# Side-chain swaps in a minibinder against a bacterial CaMKII association-domain protein

The starting design was a helical minibinder of 63 residues that lay with its first and third helices against the target, a bacterial protein containing a calcium/calmodulin-dependent protein kinase II (CaMKII) association domain.

Target sequence: MNDEKDVARTIIALERAALDRWGKGNPSGYLEISAPDVVYFDPFLERRLDGLEALTRYYETLRGKIRIDRDEFINPKVQVCGDAAVLTFNLVSQVGEAQMRWNCTEVFQRRGGRWLIIQTHWSITQHLK

Starting design: MKDPENPIEYIIRVWGLLDDPDTEFSRAELYKLRRDFRRWAKRMPEHRYAFKQLVEMVEERLQ

Modelled complex:
């Protein structure tokens, strides 16, 4: 029980730190905690990206170009299974007058005493009509 | 019309506006957006998939 709470606290702190750097246009917060074999989805990409090299090329095109005025990190949950952990959360990002609502799943794996992202999946939360 | 200086920021912003049912658009605005998105999908292949999705969002509002 305490070990799972400690894992959850660690993973949520990693995500919060990565989000803070991302919102200032710095993708390094995510890249530094992503595994060499990470796979990645987001709604603006037609296909999955495979590997940290591909993810780095993509994120470097965004460096200095993303500015999040504020975000809301909603109800993060961590499900731990041995050396794997799944983080899920909702996020609301404010960019000027526009608001973007996100669903996120990230799979972490413990490697050499560190938790590294092995899979990231972002999707957009649609508004109710 | 001038290409957006920061295409990713533009895509994120306009996506948020089109997805929000409380944001009103005139039909003239929707026709202009669709024309612009179609043009930028062709001119910016790295953003083609995103701009094509934006076209679909405009077309849903035009129905």
């Amino acid at each position: 029980m305490n070990d799972e709470k400690d894992v959850a606290r660690t993973i949520i702190a990693l995500e919060r730190a990565a989000l803070d750097r991302w919102g200032k246009g710095n993708p390094s917060g995510y890249l530094e905690i992503s595994a060499p074999d990470v796979v990645y989805f987001d709604p603006f990409l037609e296909r999955r990206l495979d590997g940290l090299e591909a993810l780095t090329r993509y994120y470097e095109t965004l460096r200095g170009k993303i500015r999040i005025d504020r975000d809301e990190f909603i109800n993060p949950k961590v499900q731990v299974c041995g050396d794997a952990a799944v983080l899920t959360f909702n996020l609301v990002s404010q960019v000027g007058e526009a608001q973007m609502r996100w669903n996120c799943t990230e799979v972490f794996q413990r490697r050499g005493g560190r938790w590294l992202i092995i899979q990231t999946h972002w999707s957009i939360t649609q508004h109710l009509k | 019309m001038k290409d957006p200086e920061n295409p990713i920021e533009y895509i994120i912003r306009v996506w948020g506006l089109l997805d929000d049912p409380d944001t009103e658009f005139s039909r003239a605005e929707l026709y202009k957006l669709r024309r612009d998105f179609r043009r930028w999908a062709k001119r910016m292949p790295e953003h083609r998939y995103a701009f094509k999705q934006l076209v679909e969002m405009v077309e849903e509002r035009l129905q």

On helix 1, Ile8, Ile11, Ile12 and Trp15 covered a hydrophobic patch formed by the target's Phe44, Leu62, Val95, Met100 and Ile124. On helix 3, Tyr49 and Ala50 rested against the target loop from Phe44 to Glu46, and Glu60 formed a salt bridge with target Lys129. Binder Asn6 and Gln53 hydrogen-bonded to the backbones of target Lys65 and Pro43, respectively. All structures and outcomes here come from computation, not from experiment.

## Round 1: Q63A

The binder's C-terminal Gln63, which had no lasting contact with the target, became alanine. Predicted binding was essentially unchanged, and the starting design remained the baseline. The alanine also stayed clear of the interface, which probably explains the indifference.

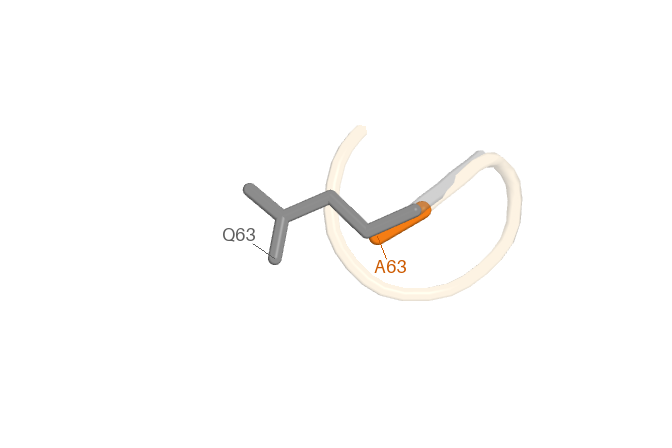
Q63A, with the old side chain gray and the new one orange; target residues, blue in close-ups, are too distant to appear here. Throughout, dashed lines are the polar contacts of just the one model drawn; the text goes by what most predictions agree on, which may be fewer bonds.

## Round 2: Y31R

Arginine replaced Tyr31, a helix 2 residue that did not engage the target. The modelled interface held level, and the swap was not kept. Arg31 found no partner either, so trading an aromatic ring for a positive charge seemed to matter little there.

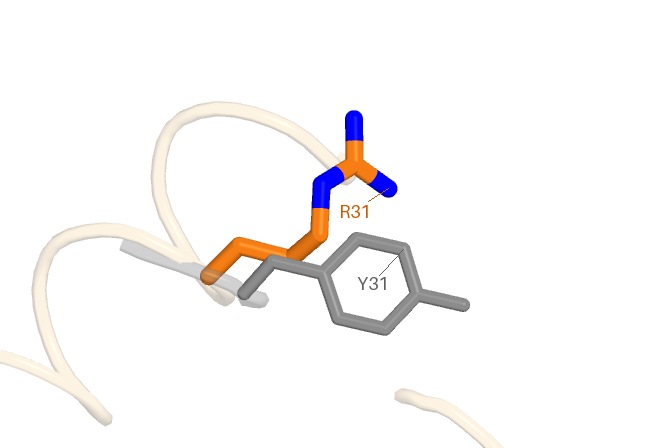
Y31R, with no target residue near enough to be drawn.

## Round 3: W15F, D19T and E60Y

Before these swaps, binder Trp15 lay against target Phe44, Met100 and Ile124, Asp19 touched target His127, and Glu60 paired with target Lys129. The variant was expected to be a weaker binder and was set aside.

It could not be placed reliably on the target, leaving its contacts unknown. A smaller ring at position 15 or the loss of the charge at position 60 could have contributed, but the three effects could not be separated.

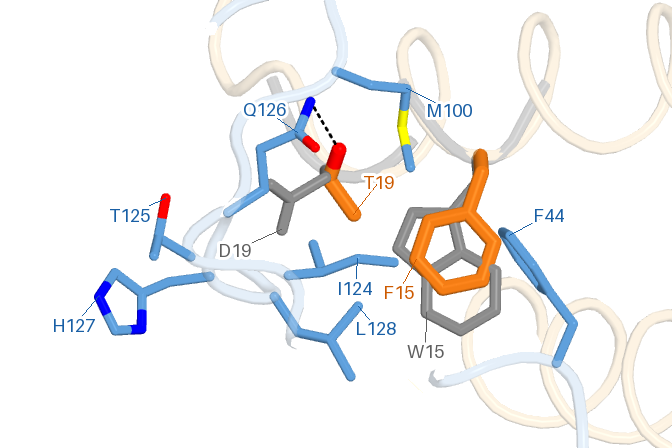
W15F and D19T beside target Phe44, Met100 and the stretch from Ile124 to Leu128.

## Round 4: I8Y

Tyrosine took the place of Ile8 on helix 1, whose only partner was target Leu62. This swap was predicted to boost binding and entered the baseline.

Tyr8 kept the contact with Leu62 and extended to target Phe44 and Ile66. Elsewhere, binder Ile12 picked up target Trp102, and binder Tyr49 picked up Phe44. The longer side chain probably filled hydrophobic space that the short, branched isoleucine had left open.

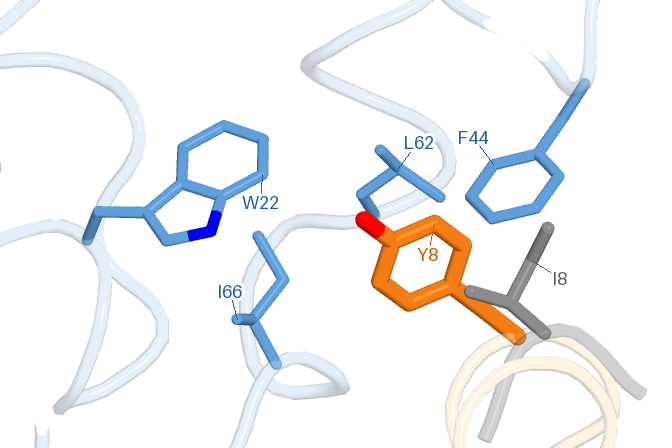
I8Y among target Trp22, Phe44, Leu62 and Ile66.

## Round 5: E9D, R13W and W15L

On helix 1, Glu9 had grazed target Lys65, Arg67 and Val95, Arg13 had leaned on target Glu97 and Ala98, and Trp15 had covered target Phe44, Met100 and Ile124. With all three replaced, the modelled interface deteriorated, so the baseline stood.

Asp9 and Trp13 made no stable contacts, and Leu15 reached only Phe44. The binder shifted, bringing its Glu46 and His47 against target Thr61, while its Tyr8 left Phe44 and its Ile12 left target Trp102. Losing the broad indole at position 15 may have loosened the helix, though the other swaps could share responsibility.

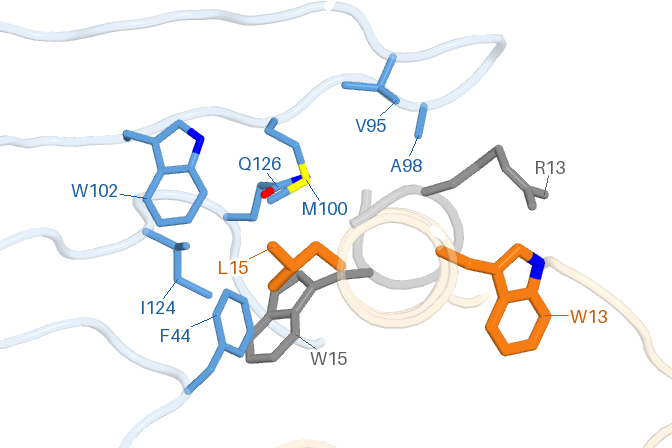
W15L and R13W near target Phe44, Val95, Ala98, Met100 and Ile124.

## Round 6: R13N, L17Y and D22Y

Binder Arg13 and Leu17 both rested on target Glu97 and Ala98, whereas Asp22 sat in a binder loop without a regular partner. Changing them together was predicted to diminish binding, and none of the swaps was retained.

Asn13 touched only Ala98 and Tyr17 only Glu97. Binder Tyr8 also lost target Ile66, and Ile12 lost target Val95, suggesting that changes at the rim had disturbed the central packing.

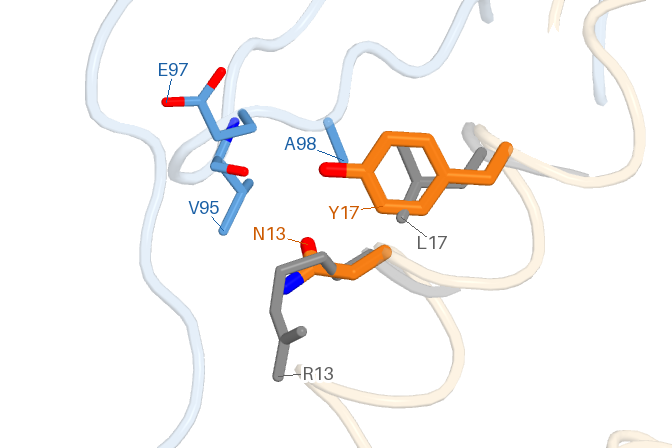
R13N and L17Y facing target Val95, Glu97 and Ala98.

## Round 7: N6E, I12R and A50E

This round altered binder Asn6, hydrogen-bonded to the backbone of target Lys65; Ile12, nestled among target Phe44, Val95, Met100 and Trp102; and Ala50, also against Phe44. The result was expected to be a far weaker binder and was dropped.

No dependable binding arrangement emerged. Arg12 and Glu50 would put charges against nonpolar surface, where shedding water is costly, and a glutamate side chain cannot donate a hydrogen bond as asparagine can. Any of these could have contributed.

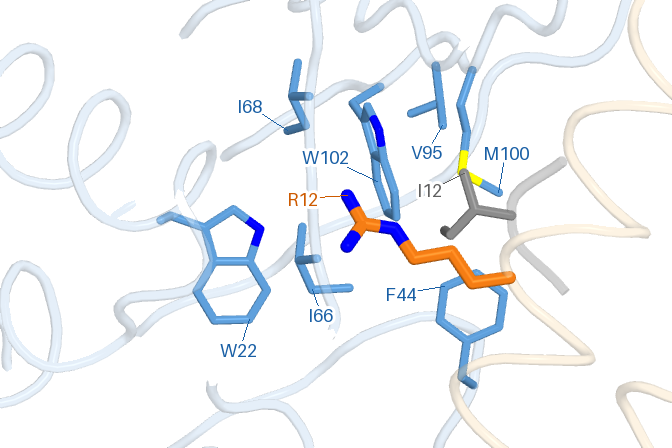
I12R surrounded by target residues including Phe44, Ile66, Val95, Met100 and Trp102.

## Round 8: D20E, D22E and Y49E

Glutamate went into three binder positions. Asp20 had touched target His127, Asp22 had been free, and Tyr49 had lain along target Phe44, Leu45 and Glu46. The modelled interface deteriorated sharply, leaving the baseline as it was.

The variant's position on the target was too uncertain to assign contacts. Y49E plausibly removed aromatic packing and brought a negative charge near target Glu46, but it was never tested alone.

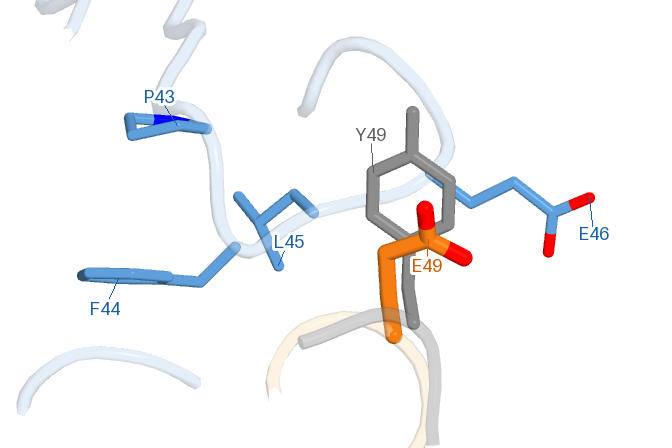
Y49E against target Pro43, Phe44, Leu45 and Glu46.

## Round 9: R13V

Binder Arg13, lying on target Glu97 and Ala98, was shortened to valine. Expected binding stayed about the same, and arginine was retained.

Val13 met target Val95 and Ala98, while binder Asp20 slipped away from target His127. The new nonpolar contact may have roughly balanced what was lost.

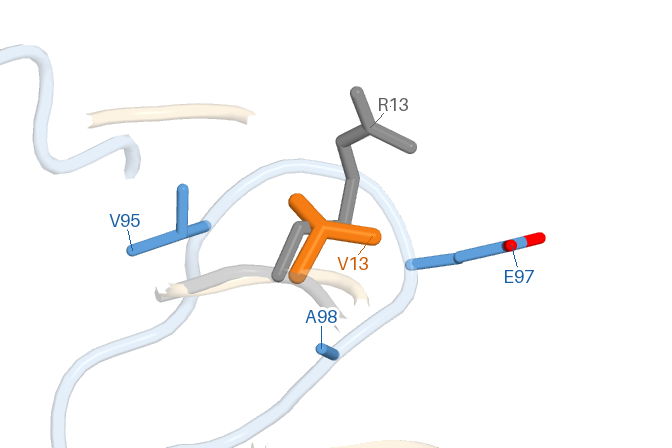
R13V next to target Val95, Glu97 and Ala98.

## Round 10: W15H

Histidine replaced binder Trp15, whose indole spanned target Phe44, Met100 and Ile124. A weaker binder was predicted, so tryptophan stayed.

His15 still touched Phe44 and Ile124 but missed Met100, and binder Ile12 lost target Val95. The smaller, more polar ring probably covered this hydrophobic surface less well.

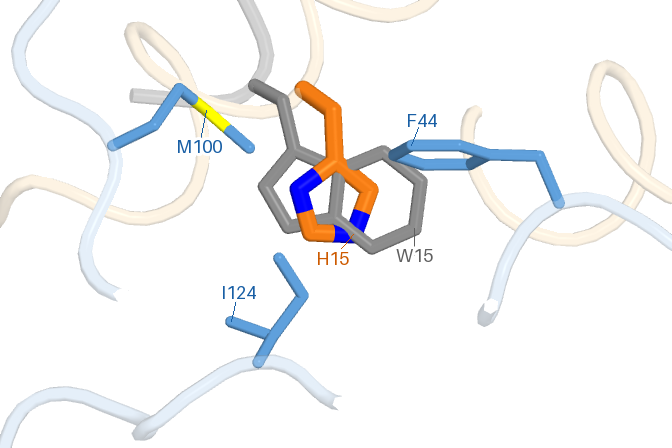
W15H with target Phe44, Met100 and Ile124.

## Round 11: E9Q

Binder Glu9, which only brushed target Lys65, Arg67 and Val95, was exchanged for glutamine. The modelled interface improved, and E9Q joined I8Y in the baseline.

Gln9 formed a hydrogen bond to the backbone of Arg67, although binder Asp20 lost its contact with target His127. Glutamine has nearly the same shape as glutamate, but its amide can donate to a backbone carbonyl, a likely source of the gain.

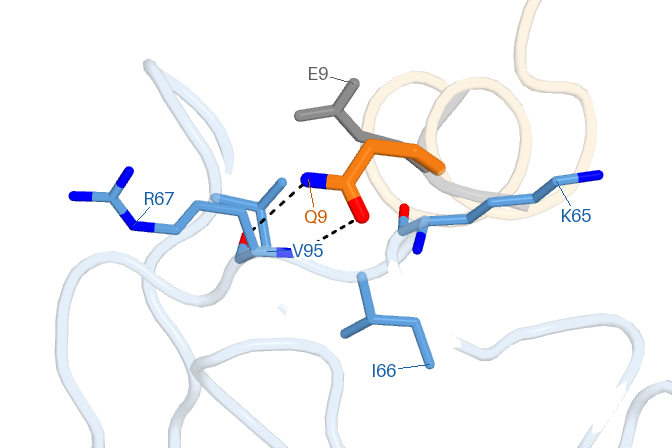
E9Q alongside target Lys65, Ile66, Arg67 and Val95.

## Round 12: Y8M, I12L and P21Q

Going into this round, binder Tyr8 contacted target Phe44, Leu62 and Ile66; Ile12 contacted target Phe44, Val95, Met100 and Trp102; and Pro21 rested on target His127. Together, the swaps were predicted to boost binding, and all three were carried forward.

Met8 and Leu12 kept their predecessors' partners, Gln21 skimmed target His127 and Leu128, and binder Arg13 gained packing against target Glu97. Such similar contacts do not readily explain the improvement. Flexible methionine and differently branched leucine may have fitted the patch more closely, but no single swap can be credited.

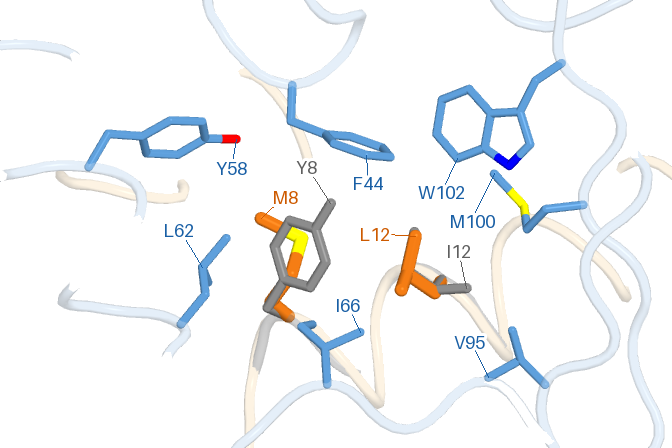
I12L and Y8M amid target Phe44, Leu62, Ile66, Val95, Met100 and Trp102.

## Round 13: I11A, L12P and D20N

Binder Ile11 and Leu12 both pressed on target Phe44, with Leu12 also reaching target Val95, Met100 and Trp102. Binder Asp20 lay at the edge of target His127. Replacing them was predicted to diminish binding greatly, and the variant was discarded.

Ala11 and Asn20 held no contacts, Pro12 only grazed Met100, and binder Met8 moved from target Phe44 and Ile66 toward Lys65. Proline lacks the backbone NH that a helix relies on, so distortion of helix 1 may have compounded the loss of hydrophobic bulk.

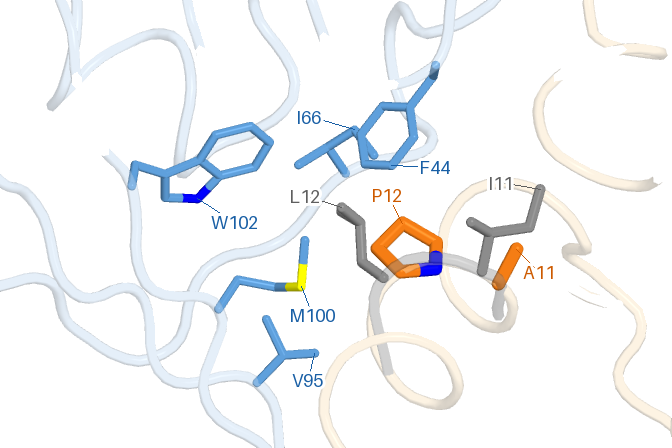
L12P and I11A opposite target Phe44, Ile66, Val95, Met100 and Trp102.

## Round 14: R13F, W15F and D19Y

In the baseline, Arg13 formed a salt bridge with target Glu97, Trp15 covered target Phe44, Met100 and Ile124, and Asp19 lightly touched target Ile124, Thr125 and His127. The triple swap was expected to give a weaker binder and was not adopted.

Phe13 lay on target Val95, Glu97 and Ala98, Phe15 kept tryptophan's partners, and Tyr19 met target Ile124, Thr125 and Gln126. However, the salt bridge was gone, binder Leu12 lost Val95, and binder Leu17 lost Glu97. The added peripheral packing perhaps failed to offset these losses and the smaller ring at position 15.

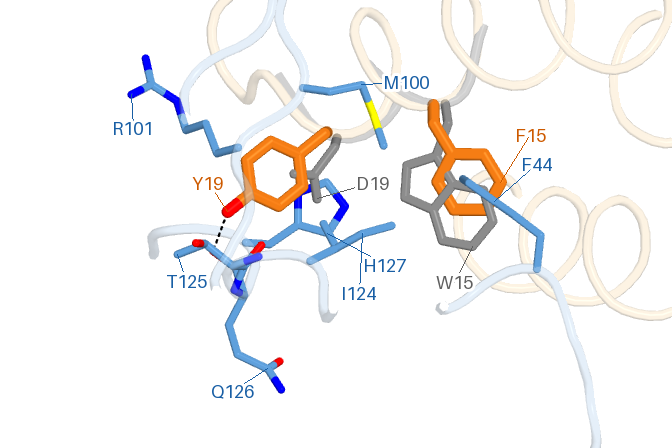
D19Y and W15F near target Phe44, Met100 and Ile124 through His127.

## Round 15: D19I

Isoleucine replaced binder Asp19, which had only marginal contact with target Ile124, Thr125 and His127. The modelled interface neither improved nor deteriorated appreciably, and the baseline was kept. Ile19 settled against target Gln126, a polar neighbour that probably offered little reward for a hydrophobic side chain.

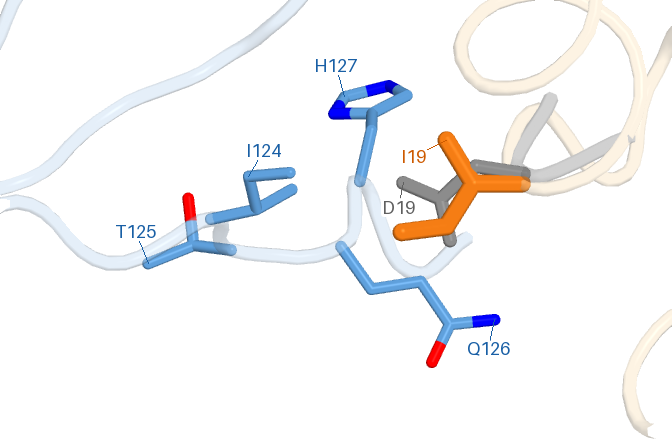
D19I beside target Ile124, Thr125, Gln126 and His127.

## Round 16: R13H

Binder Arg13, salt-bridged to target Glu97, became histidine. The swap made little difference to predicted binding and was not carried forward.

His13 hydrogen-bonded to Glu97 and touched target Val95, while binder Leu17 lost Glu97. One polar interaction apparently stood in for another.

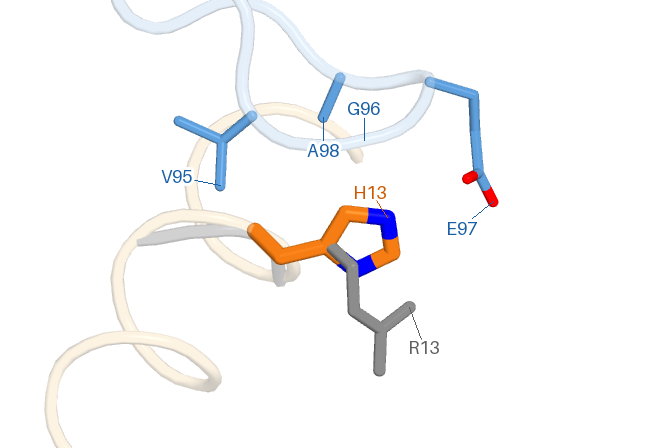
R13H with target Val95, Gly96, Glu97 and Ala98.

## The final design: I8M, E9Q, I12L and P21Q

The best design overall was the baseline set in round 12. It was expected to be a far stronger binder than the starting design, and its interface was modelled with confidence.

Final design: MKDPENPMQYILRVWGLLDDQDTEFSRAELYKLRRDFRRWAKRMPEHRYAFKQLVEMVEERLQ

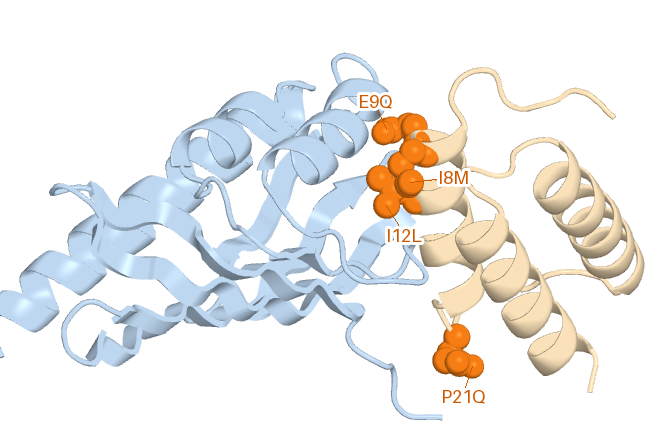
The final complex, with the target pale blue, the binder pale orange and the side chains that differ from the start as orange spheres.

## What this target wants from a binder

The predictions favor hydrophobic coverage of target Phe44 and its surroundings. On helix 1, that means a long side chain such as methionine or tyrosine at position 8, leucine or isoleucine at 12, and tryptophan at 15. Every variant lacking Trp15 was predicted to bind more weakly, although only W15H isolated that position. Binder Ile11, Tyr49 and Ala50 completed the packing around Phe44, but were changed only in combination with other swaps.

Around this core, the models favor amides that hydrogen-bond to the target's loop backbones: Gln9, supported by a single swap, and Asn6 and Gln53, suggested by their contacts. Binder position 13 tolerated valine or histidine, and single swaps at 19, 31 and 63 made little difference. The predictions argue against a smaller residue at 15 and, on the evidence of combined swaps, against charges at 12, 49 or 50, trimming Ile11, or placing proline in the middle of helix 1.